User: A loop glutamate sits beside a pair of serines on prophage pi2 protein 38 from Allobaculum stercoricanis. How does this nanobody meet it?
The target sequence, possibly a single domain, is MTKDRLDKVLQAFDYPCAWGLFKTPQVPPYVIYDNGNSRNVYSDERILKTIDSFEIELYHNDYAERLKFENYLTQSGIIWQRFVSDTYISSEDVFQSIYEVVR
The starting nanobody is QVQLQESGGGLVQAGGSLRLSCAASGQTLSNYNTGWFRQAPGKEREFVALIRKITGSTYYADSVQGRFTISRDNAETTVYLQMNSLKPEDTAVYYCAAGRGGNFLYEEYYDYWGQGTQVTVSS

Co-folded model of the target and the binder:
Amino acid sequence: MTKDRLDKVLQAFDYPCAWGLFKTPQVPPYVIYDNGNSRNVYSDERILKTIDSFEIELYHNDYAERLKFENYLTQSGIIWQRFVSDTYISSEDVFQSIYEVVR
Amino acid sequence: QVQLQESGGGLVQAGGSLRLSCAASGQTLSNYNTGWFRQAPGKEREFVALIRKITGSTYYADSVQGRFTISRDNAETTVYLQMNSLKPEDTAVYYCAAGRGGNFLYEEYYDYWGQGTQVTVSS
């Protein structure tokens, strides 16, 4: 997965999205994405492969908005994993879900 | 709930350096964007620097870019603000704040705040 492809997929969706941050306050639903963590695969004390990822943060009002986003990612051929589900954020009155997409 | 305590403020000459610390208790900062805001006398509180949860991406106000560095310890219980090349206009009370949201440049979207630490830069 390249950044260019991920940019095109996310920018074509109905929700506002930004790489890294929005410069103006946003109302849900909205998406922030960034470089994710890297993980090394080892064999015999040497790095066999480095696995890089993207992190996608969805800010949403309800399950329907989350499901719409996840269905869109799947239909777009994105291999995603949600590792944070529906965390409520009181200061923004919003739910947060966080995804990893392998590069 | 998270409790935040700033330390490291003080008086320093222009061109000098200070390092602020923000210690968390109750839980770690691993799930929080953690940042620094400052308020000079007679002015509104303004954003200074932030470190993002999980990725550790950092953001800075234009006025401090290149002079200040935010970092987090390995246990993710303390956030630091290294302030170099200090100027008299950096004089302010510095506040540590923690929040989870996507609108992280704006103070109204932070859930927890420290009491503040005074930084005074003399010419």
């Amino acid at each position: 997965m390249t950044k260019d492809r991920l940019d095109k997929v996310l920018q074509a969706f109905d929700y506002p999205c930004a790489w890294g941050l929005f410069k103006t306050p946003q109302v849900p639903p909205y998406v922030i994405y960034d470089n994710g963590n890297s993980r090394n695969v080892y064999s015999d004390e040497r790095i066999l492969k480095t696995i890089d990822s993207f992190e996608i943060e969805l800010y949403h009002n309800d399950y329907a908005e989350r499901l719409k986003f996840e269905n869109y990612l799947t239909q777009s051929g994105i291999i995603w994993q949600r590792f944070v589900s529906d965390t409520y954020i009181s200061s923004e009155d919003v739910f947060q879900s966080i995804y990893e997409v392998v590069r | 709930q998270v409790q935040l305590q700033e330390s490291g403020g003080g008086l320093v000459q222009a061109g000098g350096s200070l390092r602020l610390s923000c210690a968390a208790s109750g839980q770690t900062l691993s799930n929080y964007n953690t940042g620094w805001f400052r308020q000079a006398p007679g002015k509104e509180r303004e954003f200074v620097a932030l470190i993002r949860k999980i990725t550790g991406s950092t953001y800075y106000a234009d006025s401090v870019q290149g002079r200040f560095t935010i970092s987090r310890d390995n246990a993710e219980t303390t956030v630091y603000l290294q302030m170099n090349s200090l100027k008299p206009e950096d004089t302010a009370v510095y506040y540590c704040a923690a929040g989870r949201g996507g609108n992280f440049l704006y103070e109204e979207y932070y859930d927890y705040w420290g009491q503040g630490t005074q930084v005074t830069v003399s010419s």

Advisor: That glutamate, target E92, meets CDR3, while CDR2 reaches the nearby strands. Numbering runs sequentially along each chain, without an antibody scheme. Every structure and outcome here is a prediction, with no affinity measurement behind it.

User: With that design as the baseline, what does Y59→Q do in the nanobody's CDR2?

Advisor: Computed binding goes down sharply. The tyrosine lies against target L21 and hydrogen-bonds to the backbone of target G20, whereas the mutant cannot be placed reliably. Glutamine can form hydrogen bonds, but probably cannot match the ring's reach and nonpolar surface.

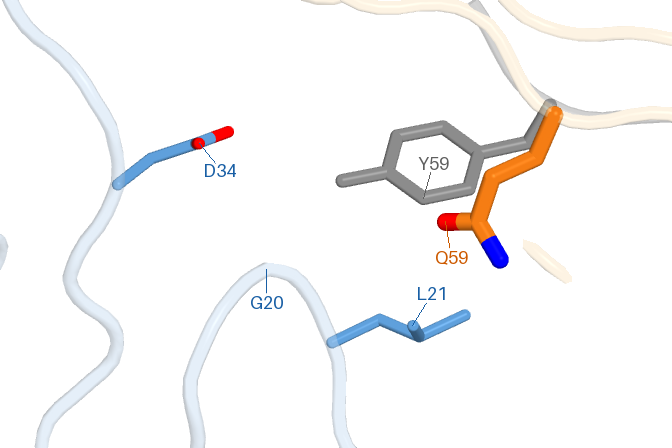
Y59→Q, overlaid on the earlier pose near target G20, L21 and D34, with the old side chain gray, the new orange and target residues blue. Dashes in these pictures mark polar contacts in a single prediction; the text goes by what most predictions agree on, which may be fewer bonds.

User: And Y109→G, in CDR3?

Advisor: This mutant is a better predicted binder and becomes the baseline. The tyrosine rests on target E92, its backbone bonded to S91; glycine only grazes them. Binder E108 takes up a backbone hydrogen bond to S91, despite nearing E92's like charge, and binder K53 gains a salt bridge to target E57. Binder S57 and Y59 lose their hydrogen bonds. Removing the ring may let the loop settle differently.

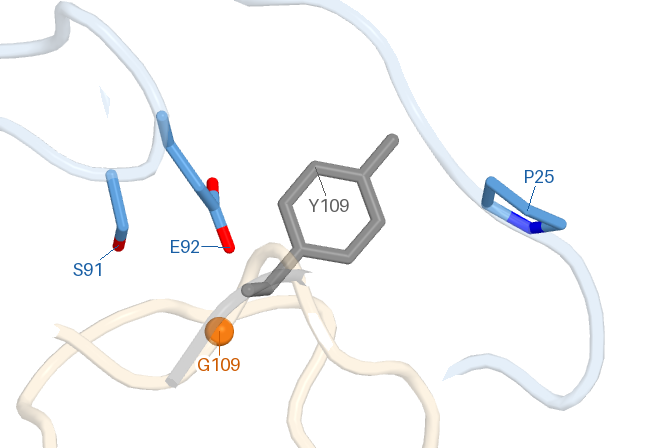
Y109→G beside target P25, S91 and E92.

User: What about G102→D, F104→L and G109→Y together in CDR3?

Advisor: The combination is predicted to be severely damaging, and no dependable complex emerges. In the baseline, G102's backbone hydrogen-bonds to target Y30 and E92, and F104 leans on target L21. Aspartate could crowd or repel E92, but the replacements cannot be judged separately.

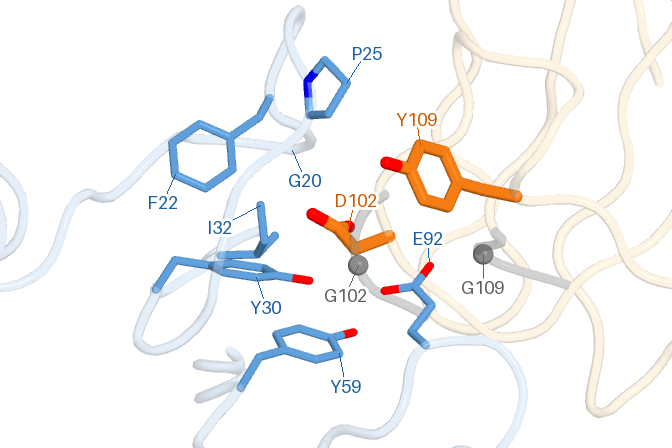
G102→D and G109→Y around target Y30, I32 and E92.

User: Suppose S57→I in CDR2 accompanies N103→F and E108→D in CDR3.

Advisor: That makes a much poorer predicted binder, with an uncertain placement. Binder S57 only brushes target D34, but N103 nestles against target P25 and E92, hydrogen-bonding to E92 and the Q26 backbone. Phenylalanine lacks that polar amide, a plausible cause, though E108 also changes at its contact with S91.

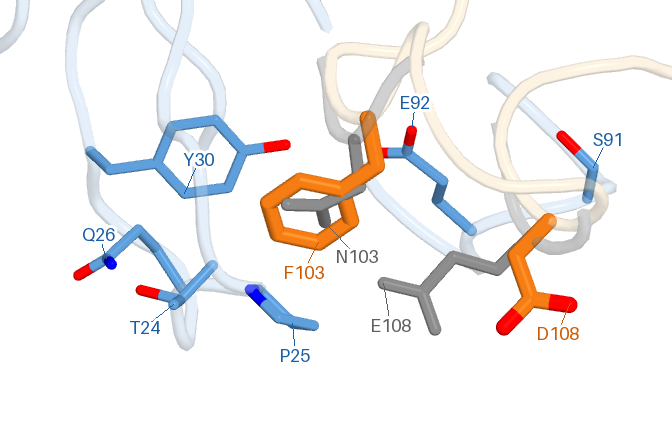
N103→F and E108→D near target P25, Q26, S91 and E92.

User: How about T55→L in CDR2, with G102→I and N103→T?

Advisor: Computed binding falls steeply, leaving no trustworthy arrangement. Binder T55 has little contact beyond a brush with target N35, so suspicion rests on the two CDR3 positions bonded to E92, although neither is isolated here.

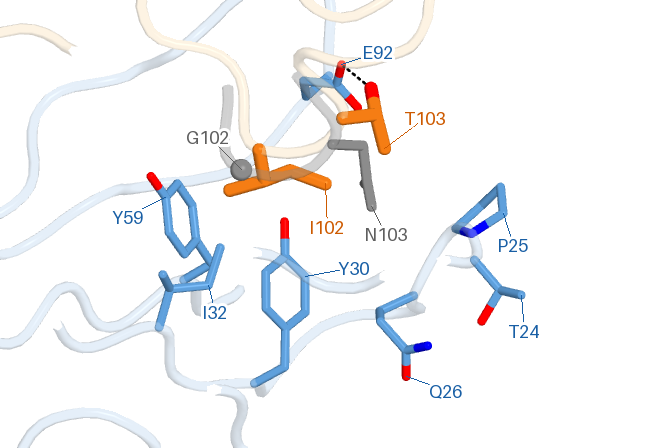
G102→I and N103→T near target Q26, Y30 and E92.

User: What does G102→L do alone?

Advisor: It is predicted to be highly damaging. Glycine brings its backbone close to target Y30 and E92, and with leucine the model finds no convincing fit. There may be no room for a side chain, or the loop may need a bend that glycine makes easily.

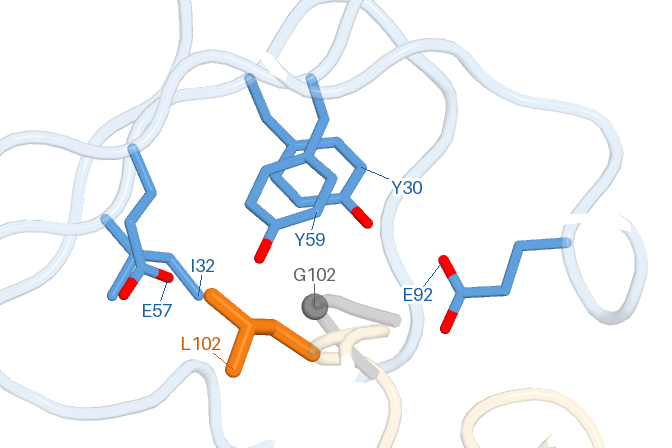
G102→L among target Y30, I32, Y59 and E92.

User: And N103→T alone?

Advisor: The mutant is a far poorer predicted binder and cannot be positioned with confidence. Threonine is polar, but shorter and branched near the backbone, so it probably cannot span target Q26 and E92 as asparagine's amide does.

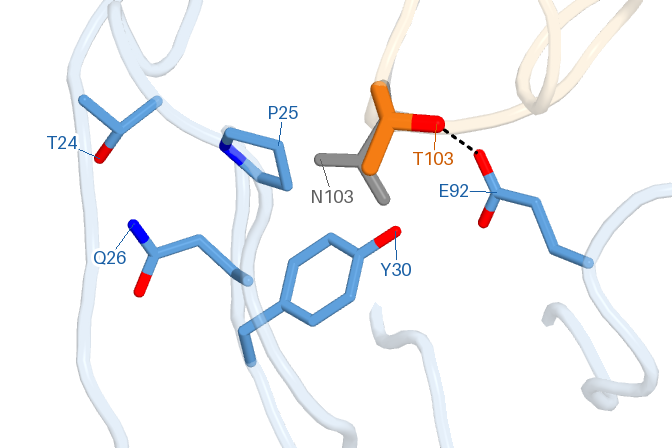
N103→T beside target P25, Q26, Y30 and E92.

User: What happens with G101→F, also in CDR3?

Advisor: Computed binding drops heavily. The glycine just skims target Y59, I89 and E92, yet the mutant has no reliable binding geometry. Light contact need not mean spare room, and a ring here may push the loop away.

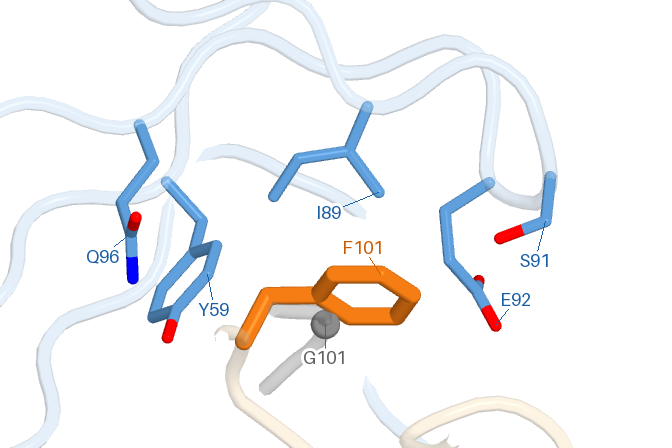
G101→F near target Y59, I89, E92 and Q96.

User: Now take K53→A in CDR2, with R100→K and E108→R in CDR3.

Advisor: Together they are predicted to be advantageous, and all carry into the baseline. A53 gives up the salt bridge to target E57. K100 keeps the contact with target I89 but loses the backbone hydrogen bond to Q96. R108 retains the bond to target S91, adds one to the Q26 backbone and removes a like charge beside E92. That looks helpful, but no single replacement can take the credit.

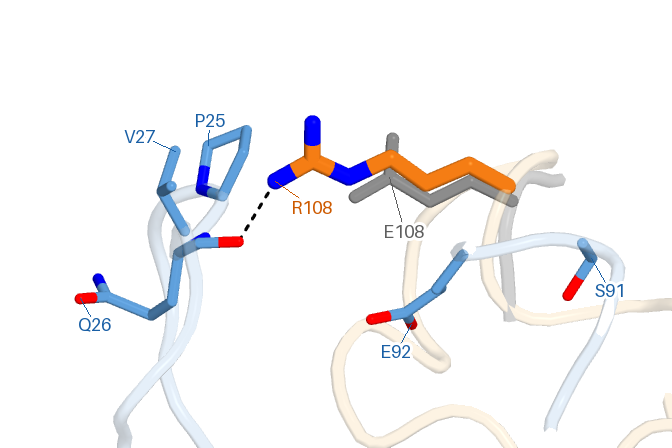
E108→R near target Q26, S91 and E92.

User: How does G101→T fare on that baseline?

Advisor: It is a poorer predicted binder. Threonine adds a hydrogen bond to target E92, and binder K100 gains contact with target T87. However, binder G102 and N103 lose their backbone bonds to E92, and R108 lets go of Q26. Even a modest side chain seems to displace its neighbors.

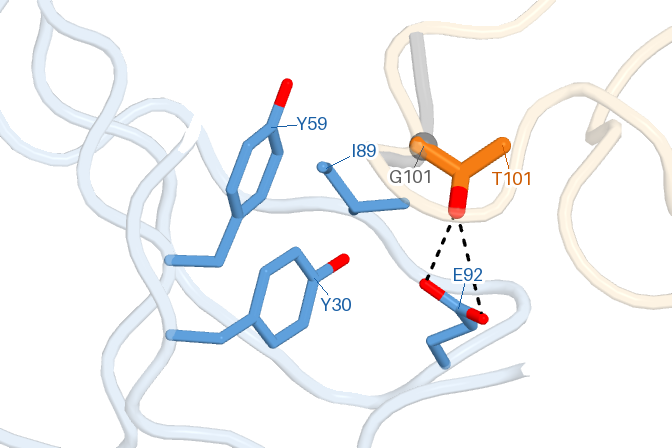
G101→T beside target Y30, Y59, I89 and E92.

User: And G102→T?

Advisor: Computed binding goes down a long way, with no credible complex in place of glycine's backbone bonds to target Y30 and E92. Since threonine and leucine both do this, the obstacle is probably bulk or backbone shape more than polarity.

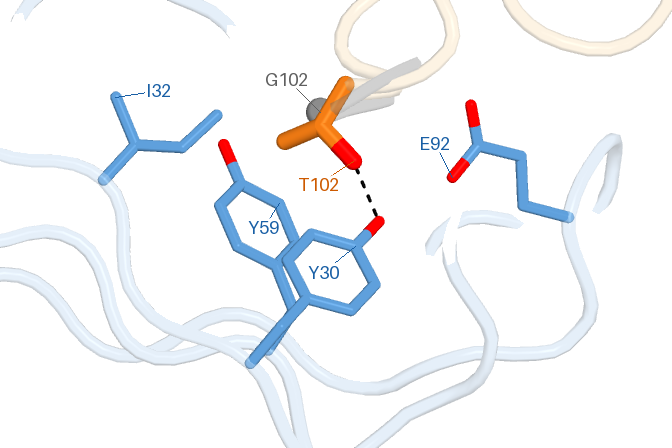
G102→T among target Y30, I32, Y59 and E92.

User: What about G109→Y by itself?

Advisor: The reversal is predicted to be damaging. Tyrosine regains its contacts with target S91 and E92, and binder S57 and Y59 recover their hydrogen bonds, but R108 loses its bonds to target Q26 and S91. Positions 108 and 109 appear to compete for S91, with the glycine arrangement favored.

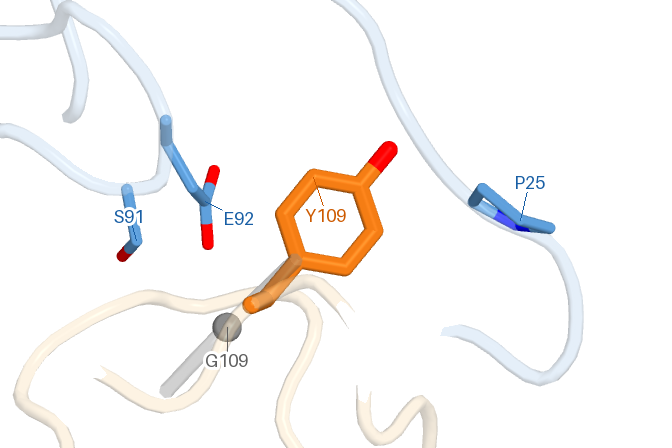
G109→Y beside target P25, S91 and E92.

User: What if G102→D, F104→Y and Y110→I are combined in CDR3?

Advisor: The result is a much poorer predicted binder whose placement is unresolved. Binder F104 normally contacts target L21, while Y110 hardly reaches S91. Losing G102 could be explanation enough, so this says little about the other two.

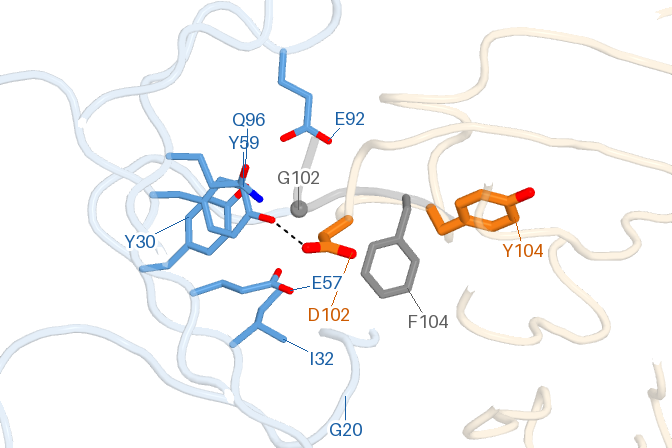
G102→D and F104→Y near target G20, Y30, E57 and E92.

User: How does Y106→S in CDR3 compare?

Advisor: It is predicted to be tolerated, with little change, and the baseline stays. Tyrosine covers target T24 and P25 and hydrogen-bonds to the K23 backbone; serine only brushes P25, and binder R108 loses its bond to Q26. The contacts do not explain why these losses cost so little.

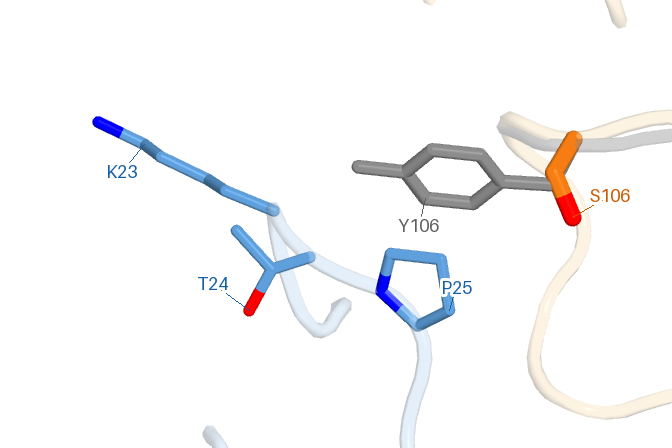
Y106→S beside target K23, T24 and P25.

User: What comes of R108→E?

Advisor: Computed binding is about level, so arginine stays. Glutamate keeps the backbone bond to target S91, but loses Q26 and puts a like charge near E92, while binder N103 loses a bond to target Y30. This argues against E108→R alone explaining the earlier combined gain.

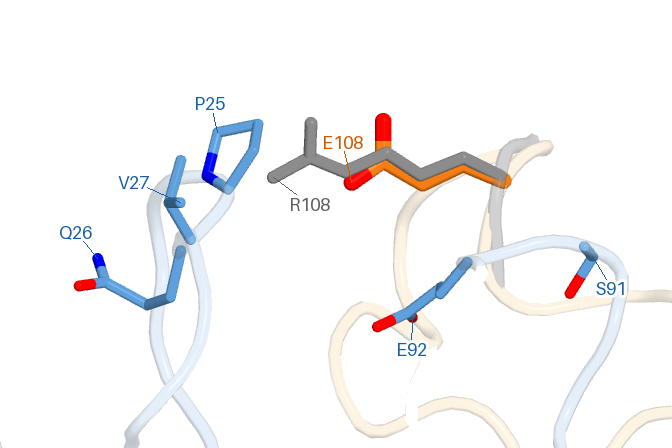
R108→E near target Q26, S91 and E92.

User: And R108→K?

Advisor: Lysine is predicted to be neutral too, leaving the baseline unchanged. It preserves the bonds to target Q26 and S91. Arginine, glutamate and lysine all reach S91 through their backbone, which may explain the tolerance.

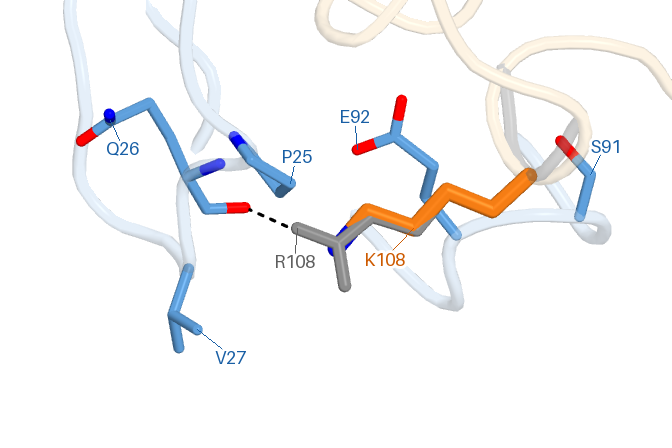
R108→K near target Q26, S91 and E92.

User: Which design is best overall?

Advisor: The one carrying K53→A, R100→K, E108→R and Y109→G. It is a far better predicted binder than the start, with a confidently modelled interface.
Its sequence is QVQLQESGGGLVQAGGSLRLSCAASGQTLSNYNTGWFRQAPGKEREFVALIRAITGSTYYADSVQGRFTISRDNAETTVYLQMNSLKPEDTAVYYCAAGKGGNFLYERGYDYWGQGTQVTVSS

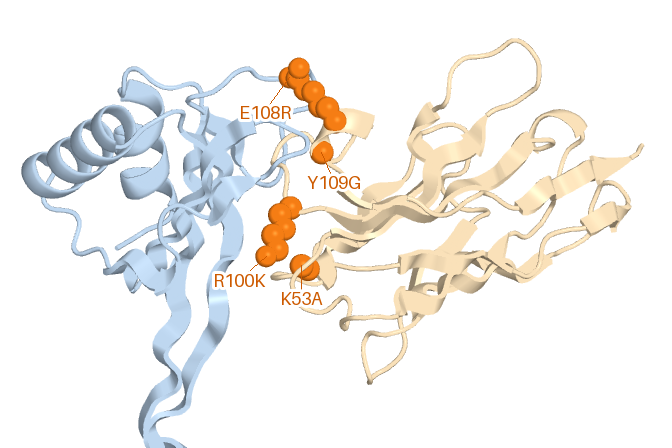
The final complex, with the target pale blue, the binder pale orange and side chains that differ from the start as orange spheres.

User: What does this target want from a binder?

Advisor: The predictions favor a close CDR3 fit against target Y30, Q26 and E92: glycine at binder positions 101 and 102, then asparagine's amide at 103. They also favor tyrosine at binder 59, against target L21, and glycine over tyrosine at 109. Position 108 accepts either charge, and 106 tolerates a small serine.

Other modelled contacts suggest useful chemistry, though no mutant isolates them. Binder R52 supplies a positive charge for target E57, F104 and L105 offer nonpolar surface to L21, K100 lies along I89, and D111 hydrogen-bonds to S90 and S91.

The predictions argue against adding side chains at 101 or 102, replacing N103 or the binder's Y59, and gaining a local contact at the expense of neighboring backbone hydrogen bonds.